Nanobody variants against copper resistance protein C

The binder, a nanobody, covers a surface of copper resistance protein C from Enterobacterales where a loop bearing a phenylalanine lies beside a pair of strands joined by a short turn. All structures and outcomes are computed, not measured, with binding predicted from modelled interfaces.

Target sequence: MNSNMSKRFIATALLMAGLAINQQAQAHAHLESASPANQSMVETSPKQLILSFSEGVEPAFSGVELKDGGSKTIATGEATVDPADKKKMIIPLSTPLAQGKYEVDWHAVAEDGHKTKGSYEFNVK

Starting design: EVQLVESGGGLVQPGGSLRLSCAASGRTDSIVDMAWYRQAPGKGRELVAGITRGGSTKYADSVKGRFTISRDNAKNTLYLQMNSLRPEDTAVYYCVALAAPPGLSEYPDGGFVIYWGQGTLVTVSS

Here is the predicted structure of the unmutated complex.
Amino acid sequence: MNSNMSKRFIATALLMAGLAINQQAQAHAHLESASPANQSMVETSPKQLILSFSEGVEPAFSGVELKDGGSKTIATGEATVDPADKKKMIIPLSTPLAQGKYEVDWHAVAEDGHKTKGSYEFNVK
Amino acid sequence: EVQLVESGGGLVQPGGSLRLSCAASGRTDSIVDMAWYRQAPGKGRELVAGITRGGSTKYADSVKGRFTISRDNAKNTLYLQMNSLRPEDTAVYYCVALAAPPGLSEYPDGGFVIYWGQGTLVTVSS
Repeated sequence: MNSNMSKRFIATALLMAGLAINQQAQAHAHLESASPANQSMVETSPKQLILSFSEGVEPAFSGVELKDGGSKTIATGEATVDPADKKKMIIPLSTPLAQGKYEVDWHAVAEDGHKTKGSYEFNVK
Repeated sequence: EVQLVESGGGLVQPGGSLRLSCAASGRTDSIVDMAWYRQAPGKGRELVAGITRGGSTKYADSVKGRFTISRDNAKNTLYLQMNSLRPEDTAVYYCVALAAPPGLSEYPDGGFVIYWGQGTLVTVSS
């Protein structure tokens, strides 16, 4: 019962929505999945955002801006990376999110210095 | 090339204060963002604080309210004011800079370089 409800709303890995940048070099840190997932609906406010990239990212130079449906920036905790997996960027949410639509604008700097950016969205019931 | 040299580390009692400095030299016009990382014995390196060229800052939760990062872009110097020090703050502290490559583009995607200093030891012990 409890785990089934959580599983329905957390974790279908979605391919990163394309970010159209006119660039000569390929982006190296691609967003592969997120929790909450892109275009998902979650029953309750997540306690954190997890962004999983194709390669490791530097937390000093990577992060997100979280916006609500009115494009108002919502405060988040500081980006960290999972010590066991530098591909996972973790953004704590200290304040519960109200019901509504949210946009996550992210940027990441890979360990080799390549910078990428993108966005995705999710909803809180 | 960018070189980063940290100073200001040392032995301090719990509750004390230290100010770290990081002097940048070389292609300093290319530096965009800077940060302090630290590495405690037996642990991986962790972000302590970061600052953008425009002055926006971020801090690890463990240091918020106690540490203040700042930079003087004219002097190419990064600072970390550390107050209310605890034994858990004992670590080698590293200055880190994100620099744009030389070239035609002010901000070419994928061309940044990350420079690290040699580190300065901070020991918080009674």

Numbering is sequential along each chain and follows no antibody scheme. In the starting design, binder D33, A35, V96 and L98 surround target F61. Binder Y37, L47 and K58 meet the rest of that target loop, E58 to S62, while the binder's CDR3 runs along target G113, H114 and K115. Every swap is in the binder and is made on the running best.

1. D109E on the target: a probable wash, by prediction. Binder D109, in CDR3, has no steady partner, and the longer glutamate only grazes target K115. That marginal contact seems to add little, and the starting design remains the running best.

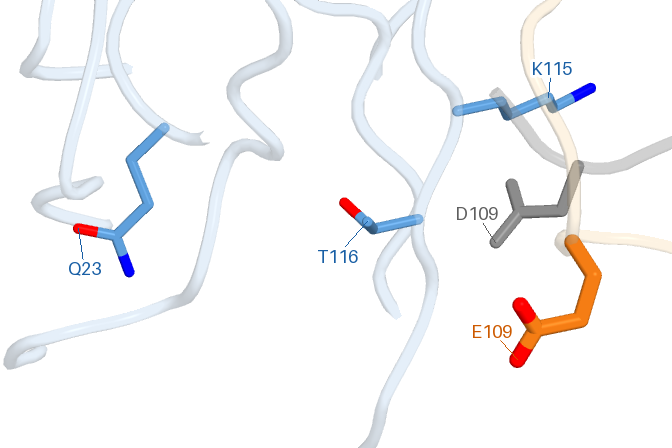
D109E with target Q23, K115 and T116, showing the old side chain in gray, the new one in orange and target residues in blue. Only one of the repeated predictions is pictured each time, with dashes for its possible hydrogen bonds; the text follows the consensus of the predictions, so the two can differ.

2. Per the model, binding after Y107D+P108D, relative to the running best, moves sharply upward. In CDR3, Y107 rested against target K115, whereas D107 makes a backbone hydrogen bond to target K117. P108 had no steady contact, and D108 brushes target K115. Binder E106 gains a backbone hydrogen bond to target K115 and binder D109 settles against target T116 and K117, although binder K58 loses its bond to target A60. Added negative charge may suit these lysines, and removing proline may let the loop rearrange, but neither swap is isolated. Both are carried forward.

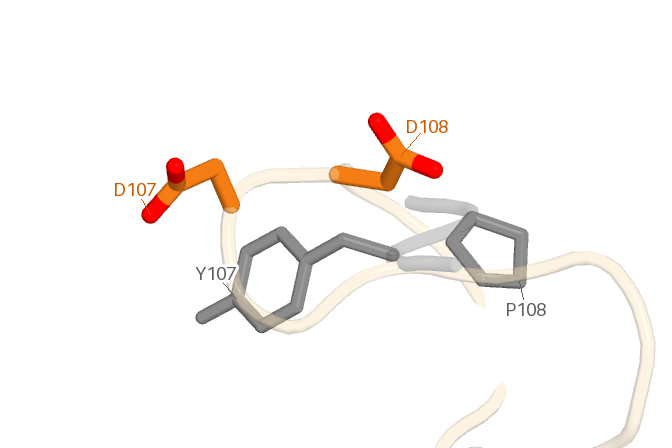
Y107D+P108D, with the old binder laid onto the new pose and no target residue close enough to be drawn.

3. In this model, D33L+G110D appears to leave the binder far worse at binding the target. Previously, D33 in CDR1 lay against target F61, and G110 in CDR3 paired backbone to backbone with target K115. The variant cannot be placed reliably, so its contacts are unknown. A side chain replacing glycine might disrupt the pairing, though either swap could be responsible. Neither is kept.

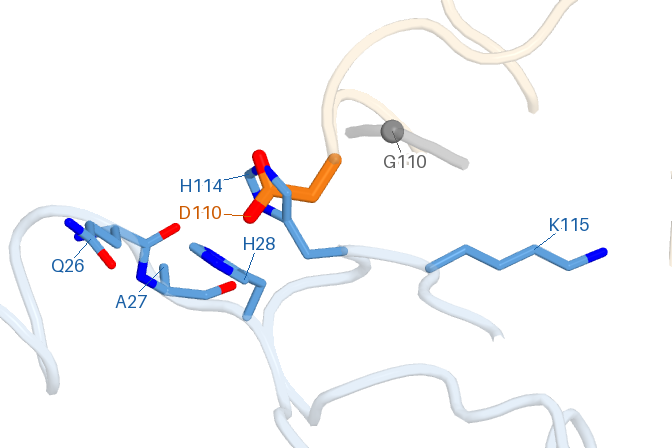
G110D laid onto the earlier design's pose, with target Q26, A27, H28, H114 and K115.

4. K58Y on the target: probable impairment, predicted to be large. K58, in CDR2, hydrogen-bonds to the backbone of target P59 and S62 and lies against target E78. Tyrosine still meets E78 but bonds to and rests on target A60, while binder Y59 loses its backbone bond to E78. A flexible, positive side chain likely suits these backbone oxygens and the nearby acid better. K58 stays.

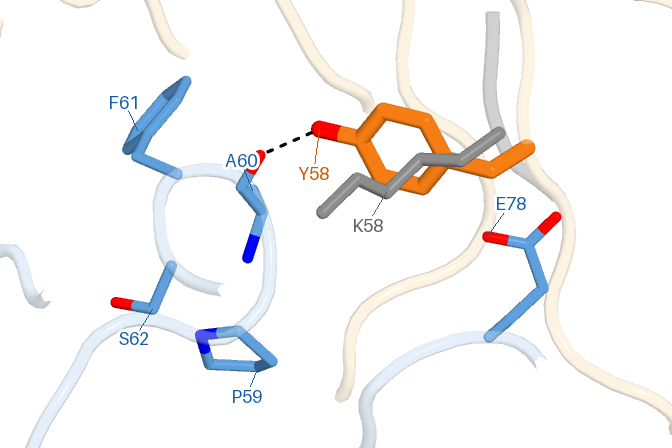
K58Y with target P59, A60, F61, S62 and E78.

5. Per the model, binding after M34F+L98W moves steeply downward. M34, in CDR1, only skimmed target F61, while L98, in CDR3, fitted against target F61 and V109. No dependable bound arrangement emerges for the variant. Both swaps add bulk and may crowd the site around F61, but their effects cannot be separated. Both are dropped.

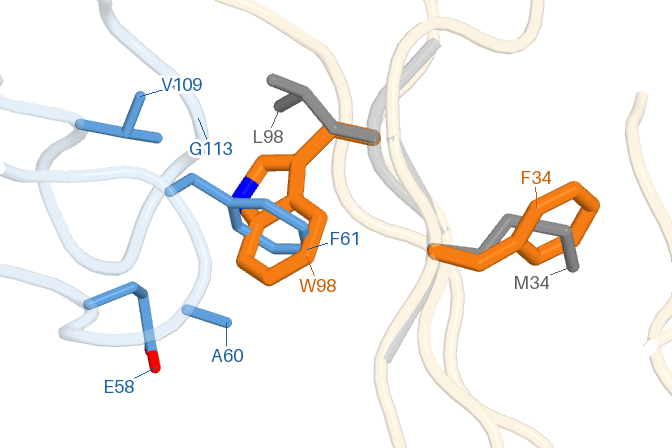
M34F+L98W laid onto the earlier design's pose, with target E58, A60, F61, V109 and G113.

6. In this model, L98I appears to leave the binder much worse at binding. Leucine bridged target F61 and V109, and with isoleucine the binder's placement becomes uncertain. The two side chains are alike in size and hydrophobicity, which suggests that shape matters here: isoleucine branches closer to the backbone. L98 is retained.

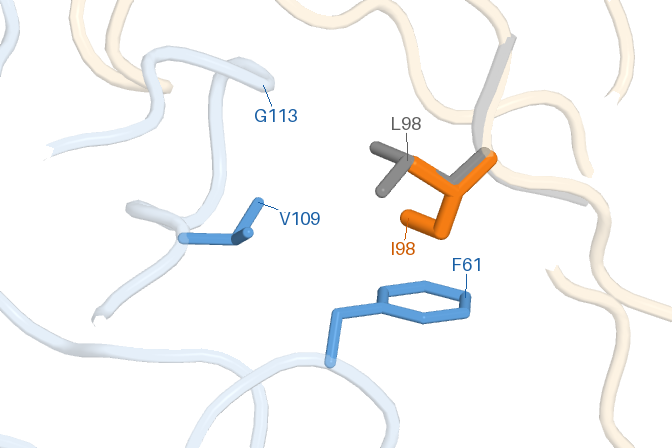
L98I laid onto the earlier design's pose, with target F61, V109 and G113.

7. G110S on the target: probable impairment, and a large one as computed. The glycine's backbone bond with target K115 disappears, and serine finds no steady partner. Binder D109 also leaves target T116 and K117, although binder I114 gains contact with target F61 and V109. Lying along this strand may require glycine's small size or backbone freedom. G110 stays.

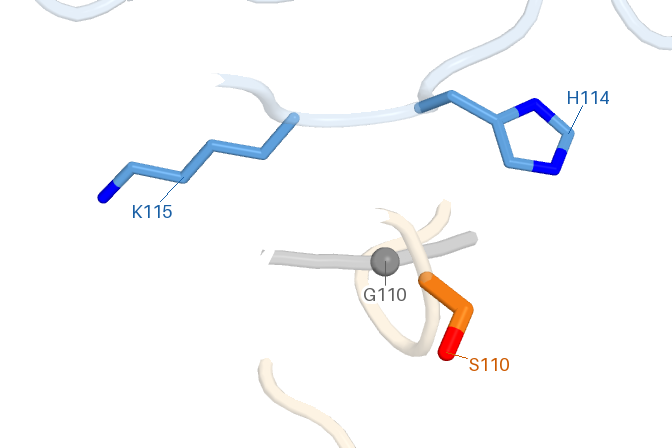
G110S with target H114 and K115.

8. Per the model, binding after G111P, relative to the running best, moves upward. G111, in CDR3, made only glancing contact with target G113 and H114. Proline sets its ring against H114, and binder I114 now reaches target F61. Proline plausibly supplies packing surface while stiffening the loop in a suitable shape. The swap is carried forward.

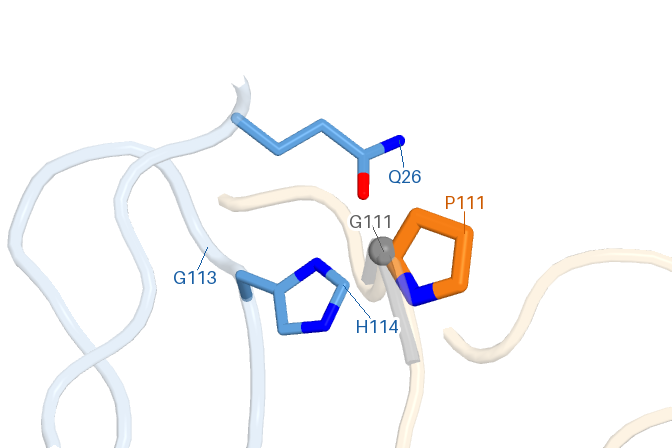
G111P with target Q26, G113 and H114.

9. In this model, D109E now appears to leave the binder better at binding the target. Both acids lie against target T116 and K117 and hydrogen-bond to the K117 backbone, so the contacts do not explain the gain. The same swap was neutral in trial 1, and the extra length may help only once the altered CDR3 holds this position against the strand. E109 joins the running best.

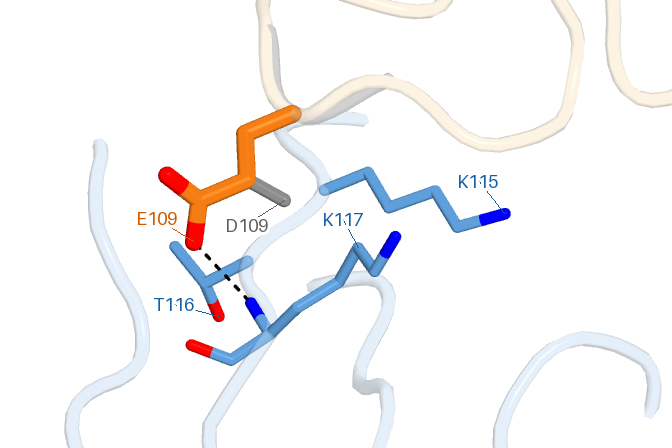
D109E with target K115, T116 and K117.

10. Y59N on the target: a probable wash in the model. This CDR2 residue hydrogen-bonds to target E78 through its own backbone both before and after the swap, which may be why losing the ring matters little. Y59 stays.

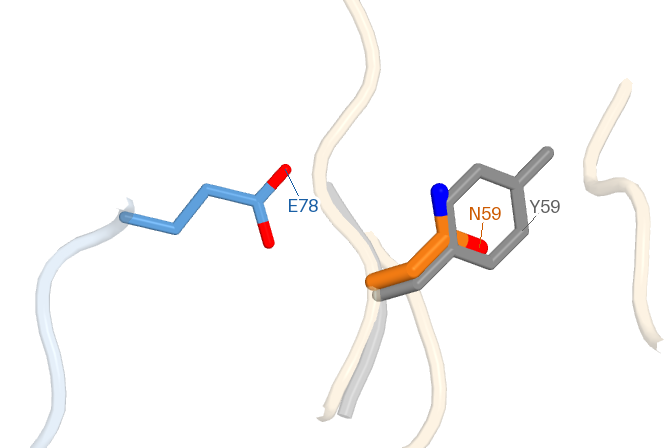
Y59N with target E78.

11. Per the model, binding after I114L moves neither up nor down. I114, in CDR3, touches target F61 and G113. Leucine keeps those contacts and adds target E58 and V109, but binder F112 loses its backbone pairing with target G113. The gain and loss may cancel, and the swap is not kept.

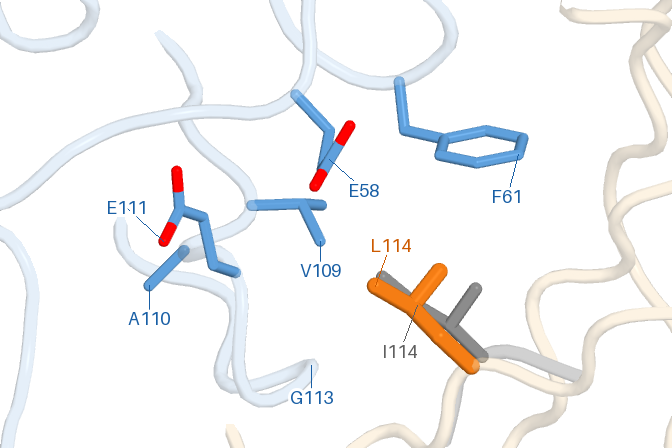
I114L with target E58, F61, V109, A110, E111 and G113.

12. In this model, D108T+E109D appears to leave the binder far worse at binding. The contacts offer no explanation: binder position 108 still grazes target K115, and position 109 still engages target T116 and K117. E109D undoes the gain of trial 9, and losing a negative charge near the target's lysines may add to the cost. Neither swap is kept.

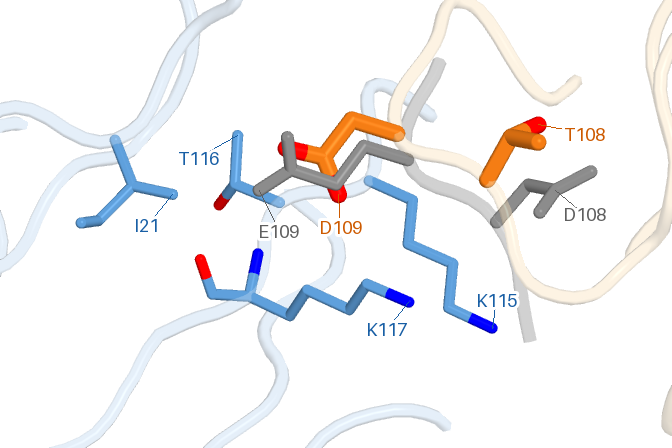
D108T+E109D with target I21, K115, T116 and K117.

13. P111K on the target: a probable wash, as predicted. Lysine rests on target H114 as proline did, while binder A35 loses contact with target F61. Since a flexible residue does about as well, packing against H114 may matter more here than proline's rigidity. P111 stays.

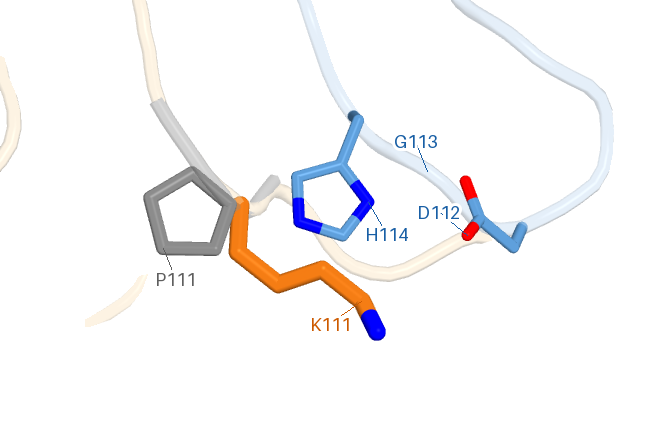
P111K with target D112, G113 and H114.

14. Per the model, binding after L98Y+D107Y moves far downward. L98 had contacted target F61 and V109, and D107 had made a backbone bond to target K117. The variant has no reliable placement. An aromatic ring may fit poorly at binder position 98, and position 107 loses its charge, but the blame cannot be apportioned. Both swaps are dropped.

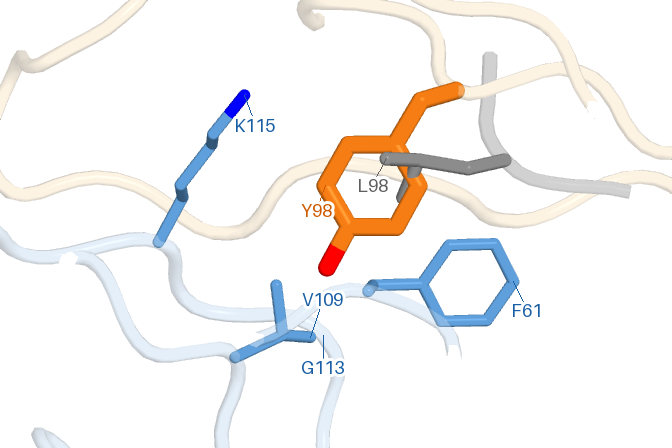
L98Y with target F61, V109, G113 and K115.

15. In this model, F112Y appears to leave the binder no better or worse at binding. Either CDR3 residue pairs backbone to backbone with target G113 and leans on target K115. The added hydroxyl seems to find no partner, and F112 stays.

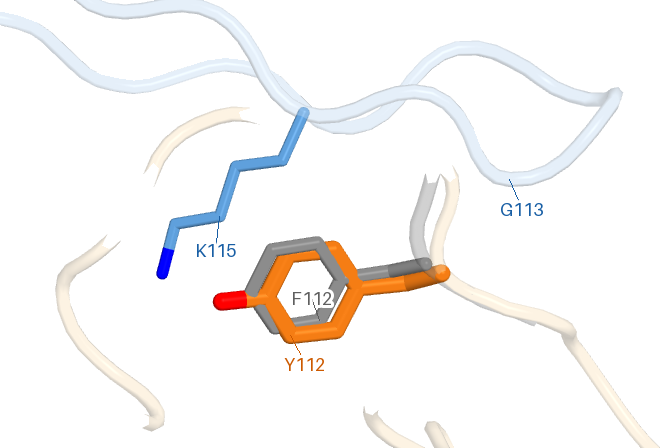
F112Y with target G113 and K115.

16. F112R on the target: probable impairment, by prediction. Arginine keeps the backbone pairing with target G113 and lies against both G113 and K115, but it puts a positive charge close to that lysine. Binder I114 also loses contact with target F61. Repulsion is a likely cause, consistent with the tolerance of uncharged tyrosine. F112 is retained.

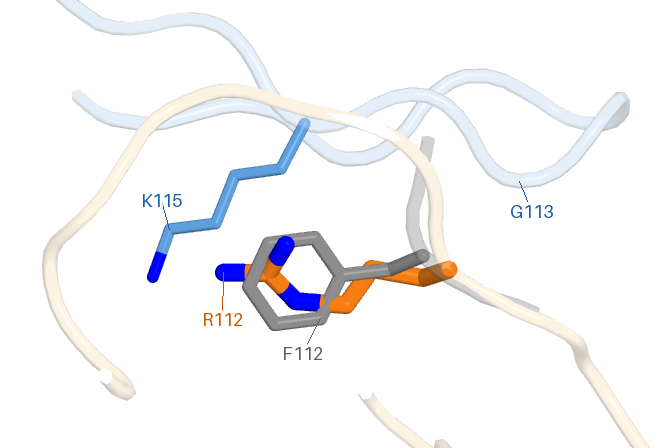
F112R with target G113 and K115.

17. Per the model, binding after L98F moves sharply downward. With phenylalanine replacing the leucine that met target F61 and V109, the complex cannot be modelled with confidence. Together with L98I, this suggests that hydrophobicity alone is insufficient and that the site favors leucine's particular shape. L98 stays.

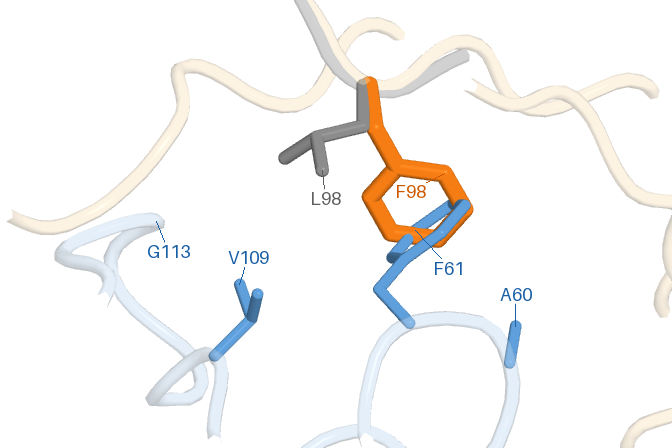
L98F laid onto the earlier design's pose, with target A60, F61, V109 and G113.

18. In this model, D33I appears to leave binding about where it was. Isoleucine sits against target F61 as aspartate did, while binder A35 loses contact with F61 and binder K64 loses its salt bridge to target E78. This tolerance hints that G110D caused the loss in trial 3, although D33L was never tried alone. D33 stays.

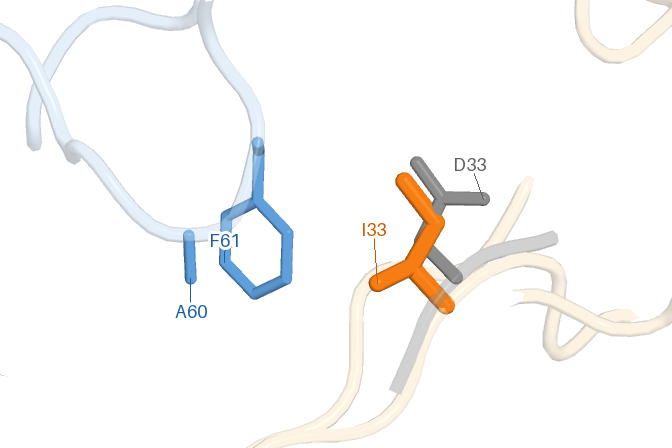
D33I with target A60 and F61.

The best design overall is that of trial 9, which carries Y107D+P108D+D109E+G111P. It is predicted to bind far better than the start, and its interface is modelled with confidence.

Final design: EVQLVESGGGLVQPGGSLRLSCAASGRTDSIVDMAWYRQAPGKGRELVAGITRGGSTKYADSVKGRFTISRDNAKNTLYLQMNSLRPEDTAVYYCVALAAPPGLSEDDEGPFVIYWGQGTLVTVSS

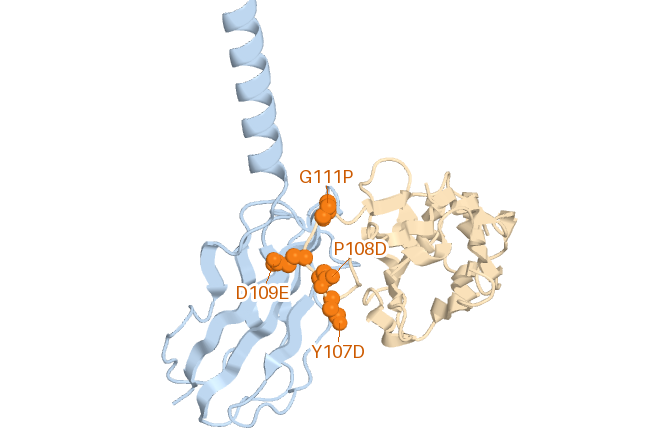
The whole final complex, with the target in pale blue, the binder in pale orange and side chains that differ from the start as orange spheres.

At the target's loop, the predictions favor a closely fitted cradle for F61, with leucine at binder position 98 also reaching target V109. They favor lysine over tyrosine at binder position 58, where it bonds to the backbone of target P59 and S62. Binder A35, Y37, L47 and V96 also line this surface but were not varied.

Along the target strand from G113 to K117, the predictions favor a CDR3 that bonds through its backbone and brings acidic residues near the lysines. In the binder, that means D107 and D108 as a pair, glutamate at 109 in that setting, glycine at 110, proline or lysine at 111 to cover target H114, and an uncharged aromatic at 112. D33I, Y59N and I114L are tolerated without predicted gain. The changes to avoid are isoleucine or an aromatic ring at 98, a side chain at 110 even as small as serine's, and positive charge at 112, beside target K115.